Biochemist: Which surface of the target, a bacterial DUF5615 domain-containing protein, does this antibody Fv cover?

The target sequence: MEKIKLYIDEDLSDRIAVALRSKGFNVVSAHELDMRGKADKEQLAYATKHGRVLLPRNVKHFVILQREYYEKGMSHNGIVVTDYLPLKELSRRITNFLNVRQRDEIKNSLDWLQNYK

The starting design: VH: EVQLVQSGAEVKKPGASVKVSCKASGYTFTIYSMHWVRQAPGQGLEWIGGILPQIGHTIYRRKFQGRVTMTADTSTSTVYMELSSLRSEDTAVYYCARNQSFEFAYWGQGTLVTVSS VL: DVQVTQSPSSLSASVGDRVTITCRSSQSLVFGDGNNALSWYLHKPGKAPQLLIYEASNRASGVPDRFSGSGSGTDFTLTISSLQPEDFATYYCMQDYSRPFTFGQGTKVEIK

The predicted pose of the binder on its target:
């Protein structure tokens, strides 16, 4: 029943986080939280500790991390990976994702922002 | 119509604390982070830290860590900065500034804090 | 921490002159979307700083056309095409590629 809280990659513009917050969504960027330069595993651990779904750009590394978490019986609040997209399209797909998914539906899974075109 | 209105000038003795307020109006308070920047006499601009009111997350410049506390009161749309263990070097004009992404477009009028024996 | 360094530290110019100030960053300020995390401010004594340029080249609302920003990566320029009496001030660049926000040391523009 809980709405998704999103944590987006530090290389994505803070303008995305600001725009989504203006629509009433709970979104923060790694850049806003001074997490730039932290390793991918540390980013996922941070998102997990704070009850957030992680939206990273490094698809390859996060697919590997997802497998590692599954094999080790570790939990996270969900991962939604994306390739580079223009700001408007990225914002639109994230809005679609946040409108159609709830927290429990994405827990411990890896999904693709492409699925929310 | 965005306005940031700060509390008035303060005169303090070394070792005391000061709490400066910054009341925001003309926008939804929780969308943007609020930051504090100071300028000591004859010096340049120096970032102190910031807060994201939606979640209460704070980031402080390392030299101020342990001496500064920033809080936000969403019911009054007000951010506070408290600086403790004041020294004469802390004499400065303190500004609050709203951050959207990589810039500060809106600034408070400034609060002079004078630390003298 | 990312450092930004301005040049010159001060300059004297006449009304109508073209003024150029540079800002050099210790590392690239380019984000994944191609934008640069660099802004320019004007600061006069007794006044709050005023944003002039954001994302290296975009003029802020209400800022006159004589102000322009250019550059990318590590090298950035603020240009005042025709200096006016009200442009006597100290100018700062600032980066927010990573925290802490860091300002250049300032460039004082004095009217002859």
């Amino acid at each position: 029943m809980e709405k998704i809280k999103l944590y987006i990659d530090e290389d994505l513009s803070d303008r995305i986080a600001v725009a989504l917050r203006s629509k009433g969504f709970n979104v923060v960027s790694a850049h806003e939280l001074d997490m730039r330069g932290k390793a991918d595993k540390e980013q996922l651990a941070y998102a997990t500790k704070h009850g957030r779904v992680l939206l990273p750009r490094n698809v390859k590394h996060f697919v590997i991390l997802q497998r590692e978490y599954y094999e080790k019986g570790m939990s996270h609040n969900g991962i939604v990976v994306t390739d580079y997209l223009p700001l408007k399209e990225l914002s639109r797909r994230i809005t679609n994702f946040l409108n159609v998914r709830q927290r429990d539906e994405i827990k411990n899974s890896l999904d693709w922002l492409q699925n929310y075109k | 119509e965005v306005q940031l209105v700060q509390s008035g000038a303060e005169v303090k003795k070394p070792g005391a604390s000061v709490k400066v307020s910054c009341k925001a109006s003309g926008y939804t308070f929780t969308i943007y982070s609020m930051h504090w920047v100071r300028q000591a006499p004859g010096q340049g601009l120096e970032w102190i830290g910031g807060i994201l009111p939606q979640i209460g997350h704070t980031i402080y410049r390392r030299k101020f860590q342990g001496r500064v506390t920033m809080t936000a009161d969403t019911s009054t749309s007000t951010v506070y900065m408290e600086l403790s263990s004041l020294r004469s070097e802390d004499t400065a004009v303190y500004y609050c500034a709203r951050n959207q992404s990589f810039e500060f477009a809106y600034w408070g009028q400034g609060t002079l804090v004078t630390v003298s024996s | 921490d990312v450092q930004v360094t301005q040049s010159p530290s001060s300059l004297s110019a006449s009304v109508g002159d073209r003024v150029t100030i540079t800002c050099r960053s210790s590392q690239s300020l380019v984000f994944g979307d191609g934008n640069n995390a660099l802004s320019w401010y004007l600061h006069k004594p007794g006044k709050a700083p005023q944003l002039l340029i954001y994302e290296a080249s975009n003029r802020a609302s209400g800022v006159p056309d004589r102000f322009s920003g250019s550059g990318s990566g590590t090298d950035f320029t603020l240009t005042i095409s025709s200096l006016q009496p009200e442009d006597f001030a100290t100018y700062y660049c600032m980066q927010d590629y990573s925290r802490p926000f860091t300002f250049g040391q300032g460039t004082k523009v004095e009217i002859k």

Structural biologist: It covers a helical patch and the neighboring strand and loops, where hydrophobic side chains lie among acids and arginines. All structures and binding outcomes here are computed, not measured. Numbering is sequential along each chain. Binder residues are marked heavy or light, and all others are the target's.

Biochemist: What does heavy serine 101 to aspartate do?

Structural biologist: This CDR-H3 serine rests against Arg15. The swap scores far below the start. Aspartate forms a salt bridge with Arg15 but sits near Asp14, so repulsion may outweigh the gain.

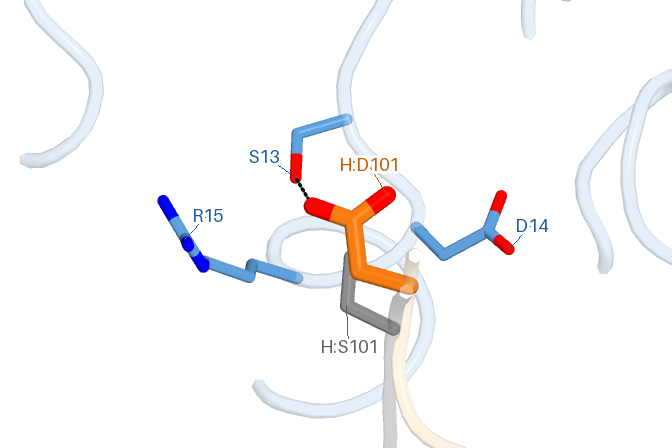
Heavy serine 101 to aspartate is shown by Asp14 and Arg15, with the old side chain gray, the new orange and target residues blue. Each close-up shows one of several predicted models, with close polar atoms joined by dashes; the description keeps to bonds found in a majority of the models.

Biochemist: And light phenylalanine 31 to tyrosine?

Structural biologist: The CDR-L1 ring lies against Asp11, His31 and Arg36. The predicted effect is strongly negative. Tyrosine cannot be placed reliably, so a poorly tolerated hydroxyl is only a guess.

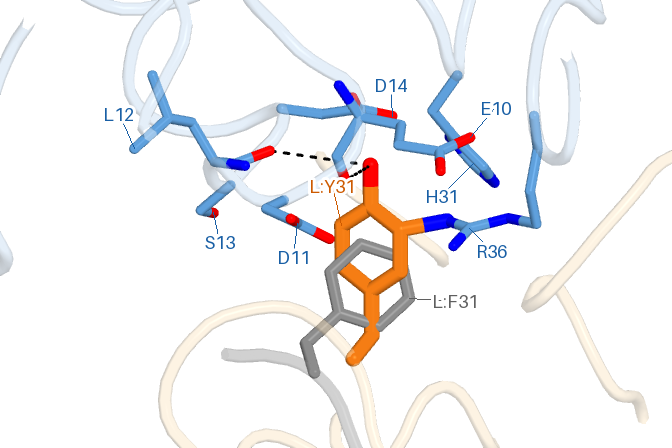
Light phenylalanine 31 to tyrosine appears with Asp11, His31 and Arg36.

Biochemist: What about light serine 98 to lysine?

Structural biologist: The serine, in CDR-L3, only grazes His31 and Arg36. This scores above the start and becomes the running best. Lysine lies along Arg36, and light Arg99 gains a salt bridge with Asp14. Since lysine and Arg36 are both positive, packing seems a likelier benefit there than charge.

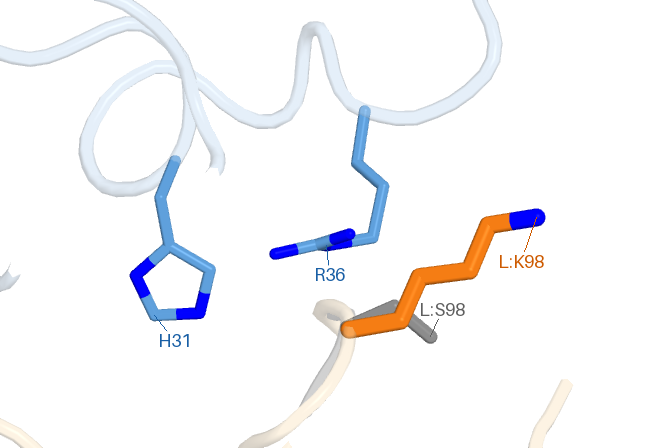
Light serine 98 to lysine is drawn beside His31 and Arg36.

Biochemist: How does heavy phenylalanine 102 to tyrosine fare?

Structural biologist: This CDR-H3 ring contacts His31. The trial scores below the running best. Tyrosine hydrogen-bonds to Ser13 and the Asp14 backbone, but leaves His31, and light-chain contacts with Asp11 and Arg36 drop away. In this setting, the bonds may not repay the lost packing.

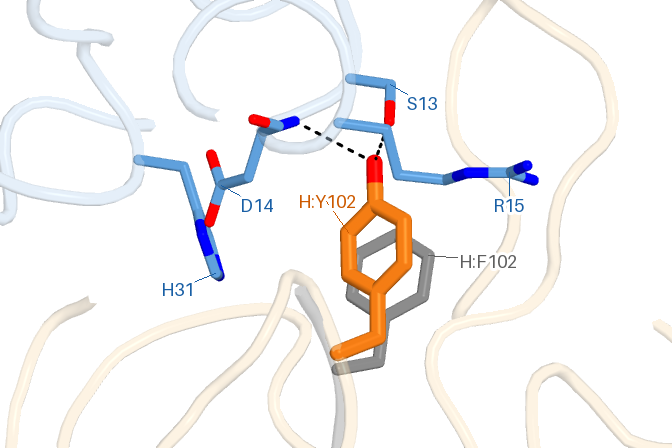
Heavy phenylalanine 102 to tyrosine appears with Ser13, Asp14 and His31.

Biochemist: And heavy glutamine 54 to leucine?

Structural biologist: Glutamine, in CDR-H2, leans on Arg21. The predicted effect is positive, and the swap is kept. Leucine touches both Arg21 and Asn26, and probably suits the nonpolar stems of their side chains.

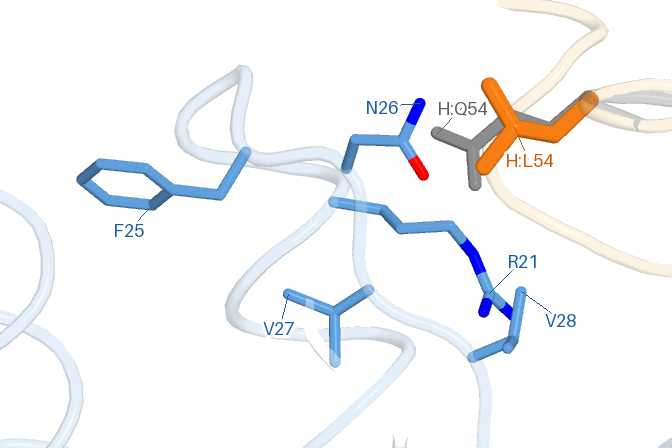
Heavy glutamine 54 to leucine is shown near Arg21 and Asn26.

Biochemist: What if heavy isoleucine 31 to valine accompanies heavy phenylalanine 102 to tyrosine?

Structural biologist: The CDR-H1 isoleucine touches Arg21 and Ser22, with a backbone hydrogen bond to Arg21, while the phenylalanine contacts His31. The pair scores above the running best, and both carry forward. Valine keeps that bond and sits against Val18 and Arg21. Tyrosine bonds to the Asp14 backbone and this time retains His31. Its value seems to depend on its surroundings, but neither swap can take sole credit.

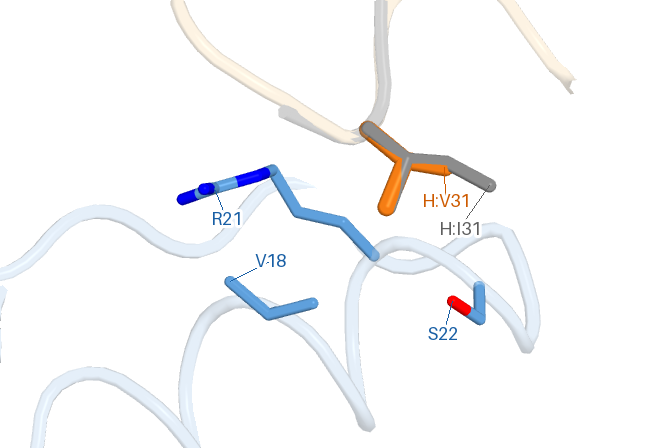
Heavy isoleucine 31 to valine appears with Val18, Arg21 and Ser22.

Biochemist: How about heavy leucine 52 to glutamine with heavy glutamate 103 to glutamine?

Structural biologist: The CDR-H2 leucine covers Val28, and the CDR-H3 glutamate forms a salt bridge with Arg15. Together the swaps score far below the running best. Heavy Gln52 merely brushes Arg21, and heavy Gln103 has no lasting contact. Losing either the hydrophobic contact or the charge pair could be responsible.

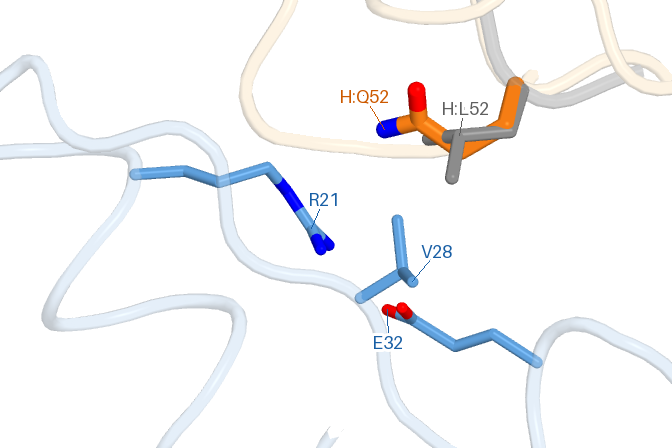
Heavy leucine 52 to glutamine is drawn with Arg21 and Val28.

Biochemist: And heavy valine 31 to glutamate?

Structural biologist: Valine nestles against Val18 and Arg21. There is a large negative predicted effect. Glutamate keeps the backbone bond but shifts its packing to Ser22, suggesting that this spot prefers a nonpolar side chain.

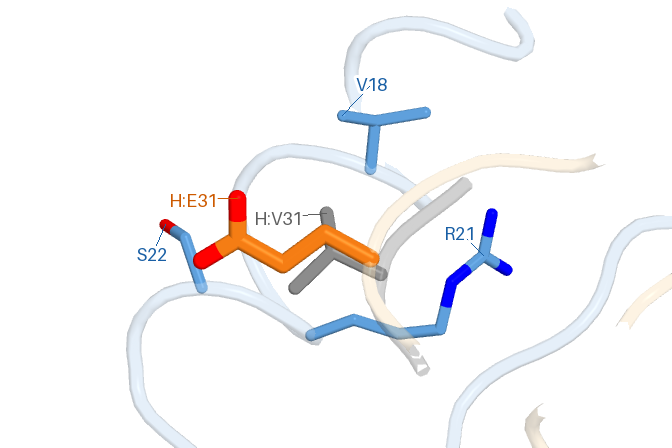
Heavy valine 31 to glutamate appears beside Val18, Arg21 and Ser22.

Biochemist: What comes of light tyrosine 97 to tryptophan with light lysine 98 to aspartate?

Structural biologist: The CDR-L3 tyrosine rests on Arg36, and its backbone bonds to His31 and Arg36, which the lysine now only skims. The trial scores about level with the running best, so neither swap is kept. Tryptophan repeats tyrosine's contacts, while aspartate touches Arg36 but nears the like-charged Asp34. Backbone bonding may explain the tolerance.

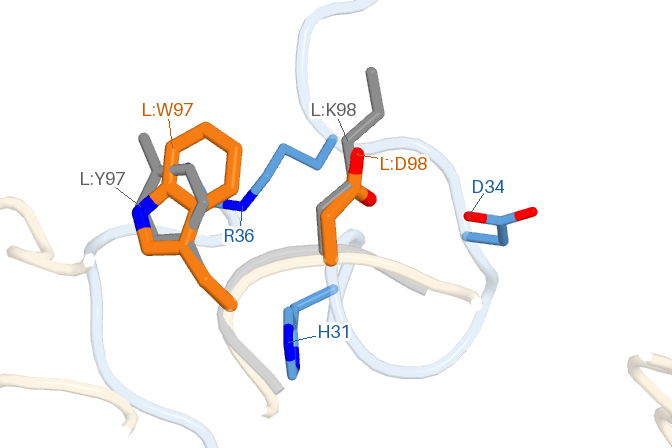
Light tyrosine 97 to tryptophan and light lysine 98 to aspartate appear with His31, Asp34 and Arg36.

Biochemist: And heavy glutamine 100 to tryptophan with heavy serine 101 to histidine?

Structural biologist: The CDR-H3 glutamine hardly reaches Arg15 and Val18; the serine contacts Asp14 and hydrogen-bonds to Arg15. The predicted effect is negative. Tryptophan finds no steady partner, histidine just grazes Asp14, and heavy Glu103 loses its salt bridge. Added bulk may displace the loop.

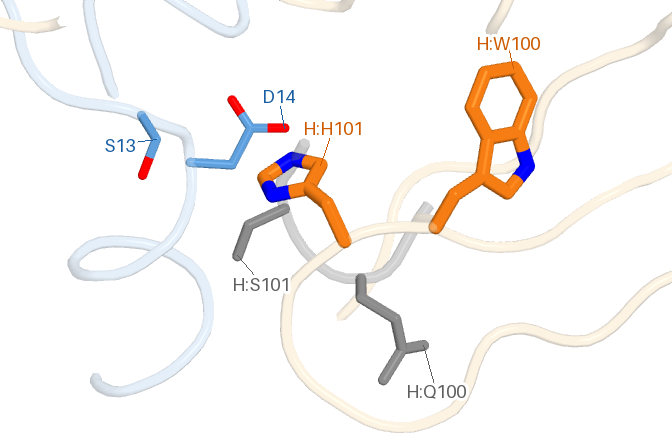
Heavy glutamine 100 to tryptophan and heavy serine 101 to histidine appear by Ser13 and Asp14, with the old binder overlaid on the new pose.

Biochemist: What about heavy tyrosine 32 to arginine with light glycine 32 to proline?

Structural biologist: The CDR-H1 tyrosine lies on Val18, and the CDR-L1 glycine brushes Asp11 and Arg57. This scores far below the running best. Neither new residue has a dependable modelled position, so contacts cannot explain the drop.

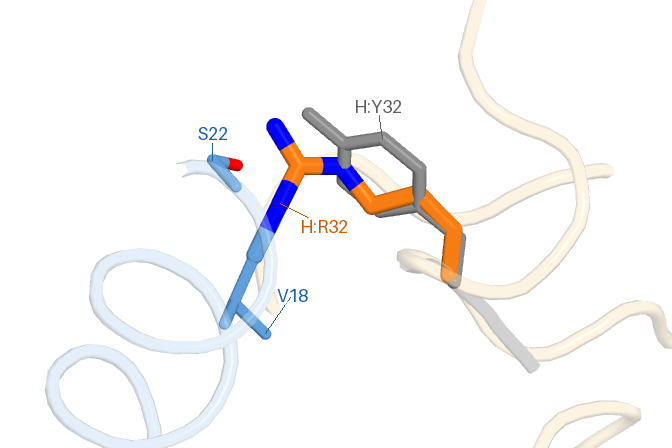
Heavy tyrosine 32 to arginine is shown with Val18 and Ser22.

Biochemist: And heavy isoleucine 59 to lysine?

Structural biologist: This CDR-H2 isoleucine spans Leu33 and Asp34. The predicted effect is sharply negative. Lysine keeps only Asp34, and heavy Leu52 slips off Val28. Hydrophobic cover probably matters more here than an opposite charge.

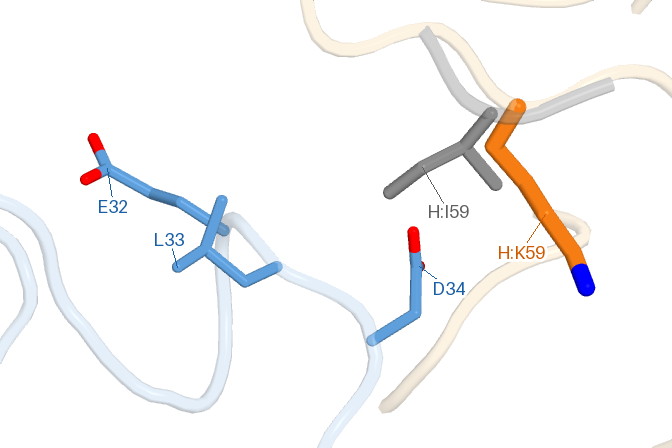
Heavy isoleucine 59 to lysine appears near Leu33 and Asp34.

Biochemist: How do light phenylalanine 31 to methionine and light phenylalanine 101 to isoleucine fare?

Structural biologist: The first ring now touches just Arg36, and the second, in CDR-L3, has no stable target contact. Scoring above the running best, the pair is kept. Methionine only skims Arg36 and isoleucine stays out of steady contact, but hydrogen bonds appear from the light Gly32 backbone to Arg57 and from heavy Tyr102 to the Asp14 side chain. The benefit may be indirect, and could come from either swap.

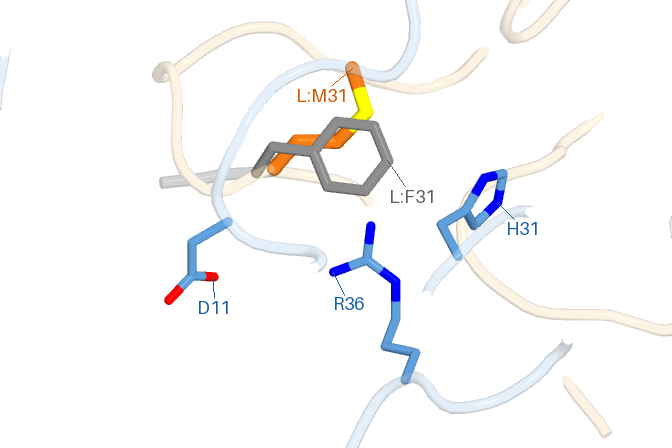
Light phenylalanine 31 to methionine is drawn with Asp11, His31 and Arg36.

Biochemist: And heavy tyrosine 102 to phenylalanine with light arginine 99 to glutamate?

Structural biologist: The tyrosine bonds to Asp14 and touches His31, and the CDR-L3 arginine lies against Asp34. The result scores far below the running best. Phenylalanine keeps the packing without the hydrogen bonds, and glutamate puts negative charge beside Asp34. Either could be costly.

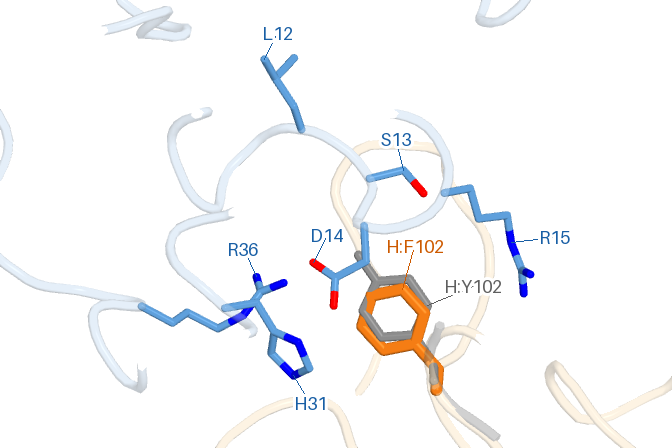
Heavy tyrosine 102 to phenylalanine appears beside Asp14 and His31.

Biochemist: What about heavy serine 101 to phenylalanine with heavy tyrosine 102 to arginine?

Structural biologist: Serine touches Asp14 and Arg15, bonding to the latter's backbone, while tyrosine engages Asp14 and His31. The predicted effect is large and negative. Phenylalanine rests on Arg15, arginine pairs with Asp14 but approaches Arg36, and heavy Glu103 loses its salt bridge. Crowding and repulsion are both plausible.

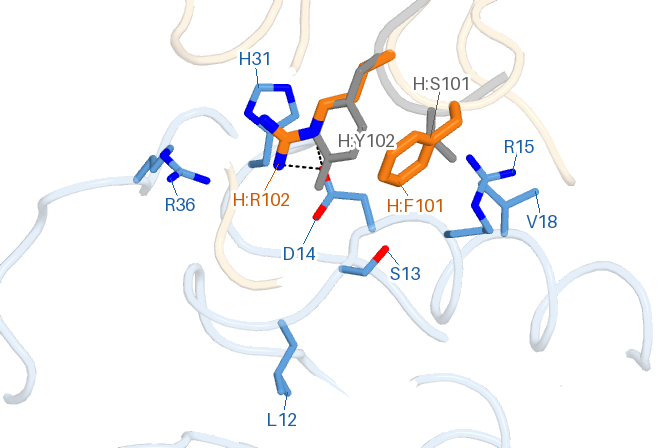
Heavy serine 101 to phenylalanine and heavy tyrosine 102 to arginine appear with Asp14, Arg15 and Arg36.

Biochemist: And heavy serine 101 to glycine?

Structural biologist: Serine has those same contacts with Asp14 and Arg15. The predicted effect is roughly neutral, and serine stays. Glycine scarcely reaches the target, so smallness may count for more than the hydroxyl.

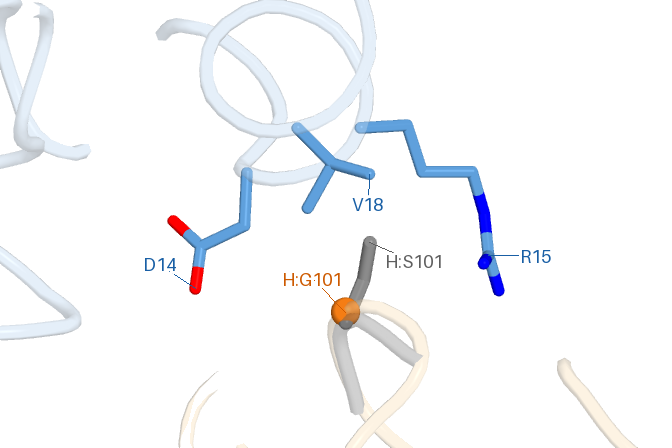
Heavy serine 101 to glycine is shown by Asp14 and Arg15.

Biochemist: What do heavy glutamate 103 to aspartate and light aspartate 96 to serine do?

Structural biologist: Glutamate pairs with Arg15, and the CDR-L3 aspartate bonds to His31 through both backbone and side chain. The trial scores below the running best. Heavy Asp103 loses the salt bridge, probably for lack of reach, and light Ser96 keeps only the backbone bond. Either loss may contribute.

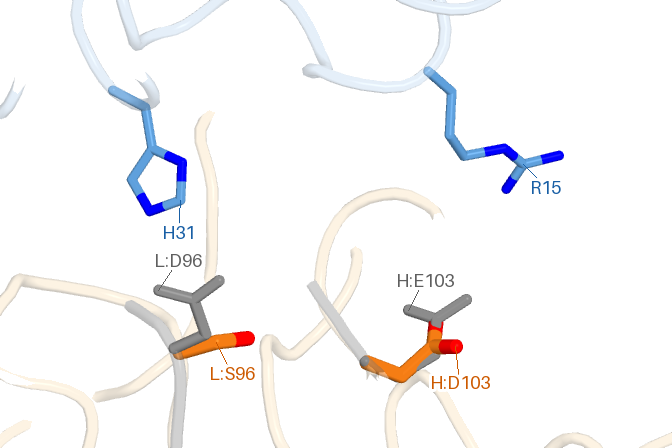
Heavy glutamate 103 to aspartate and light aspartate 96 to serine appear with Arg15 and His31.

Biochemist: Which design is best overall?

Structural biologist: The one carrying heavy Val31, Leu54 and Tyr102 with light Met31, Lys98 and Ile101. It scores far above the start, and its interface is predicted with confidence.

Its sequence: VH: EVQLVQSGAEVKKPGASVKVSCKASGYTFTVYSMHWVRQAPGQGLEWIGGILPLIGHTIYRRKFQGRVTMTADTSTSTVYMELSSLRSEDTAVYYCARNQSYEFAYWGQGTLVTVSS VL: DVQVTQSPSSLSASVGDRVTITCRSSQSLVMGDGNNALSWYLHKPGKAPQLLIYEASNRASGVPDRFSGSGSGTDFTLTISSLQPEDFATYYCMQDYKRPITFGQGTKVEIK

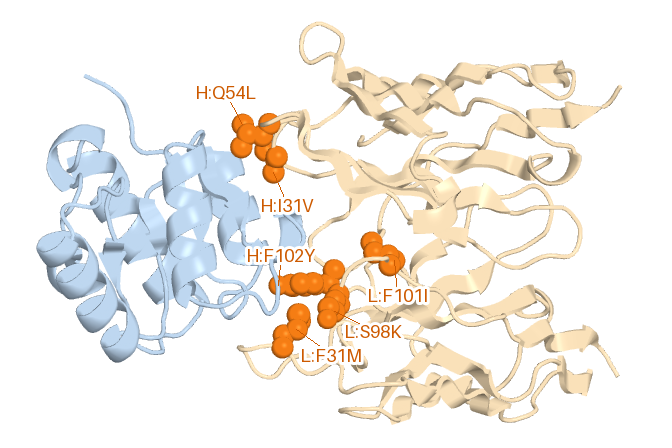
The final complex shows the target in pale blue and the binder in pale orange, with side chains that differ from the start as orange spheres.

Biochemist: So what does this target want from a binder?

Structural biologist: The predictions favor nonpolar side chains at heavy 31, 54 and 59, and probably heavy 52, covering Val18, Arg21, Val28 and Leu33. In CDR-H3 they favor a small residue at heavy 101, a glutamate at heavy 103 long enough to reach Arg15 and, in the final setting, tyrosine at heavy 102 bonding to Asp14. CDR-L3 holds His31 and Arg36 largely through its backbone, with light Arg99 beside Asp34. Several of these preferences rest on paired swaps.

They disfavor charges on the hydrophobic contacts, bulk at heavy 101 and tyrosine at light 31. Because acids and arginines sit so close together on this target, they also argue against adding a salt bridge that brings a like charge alongside.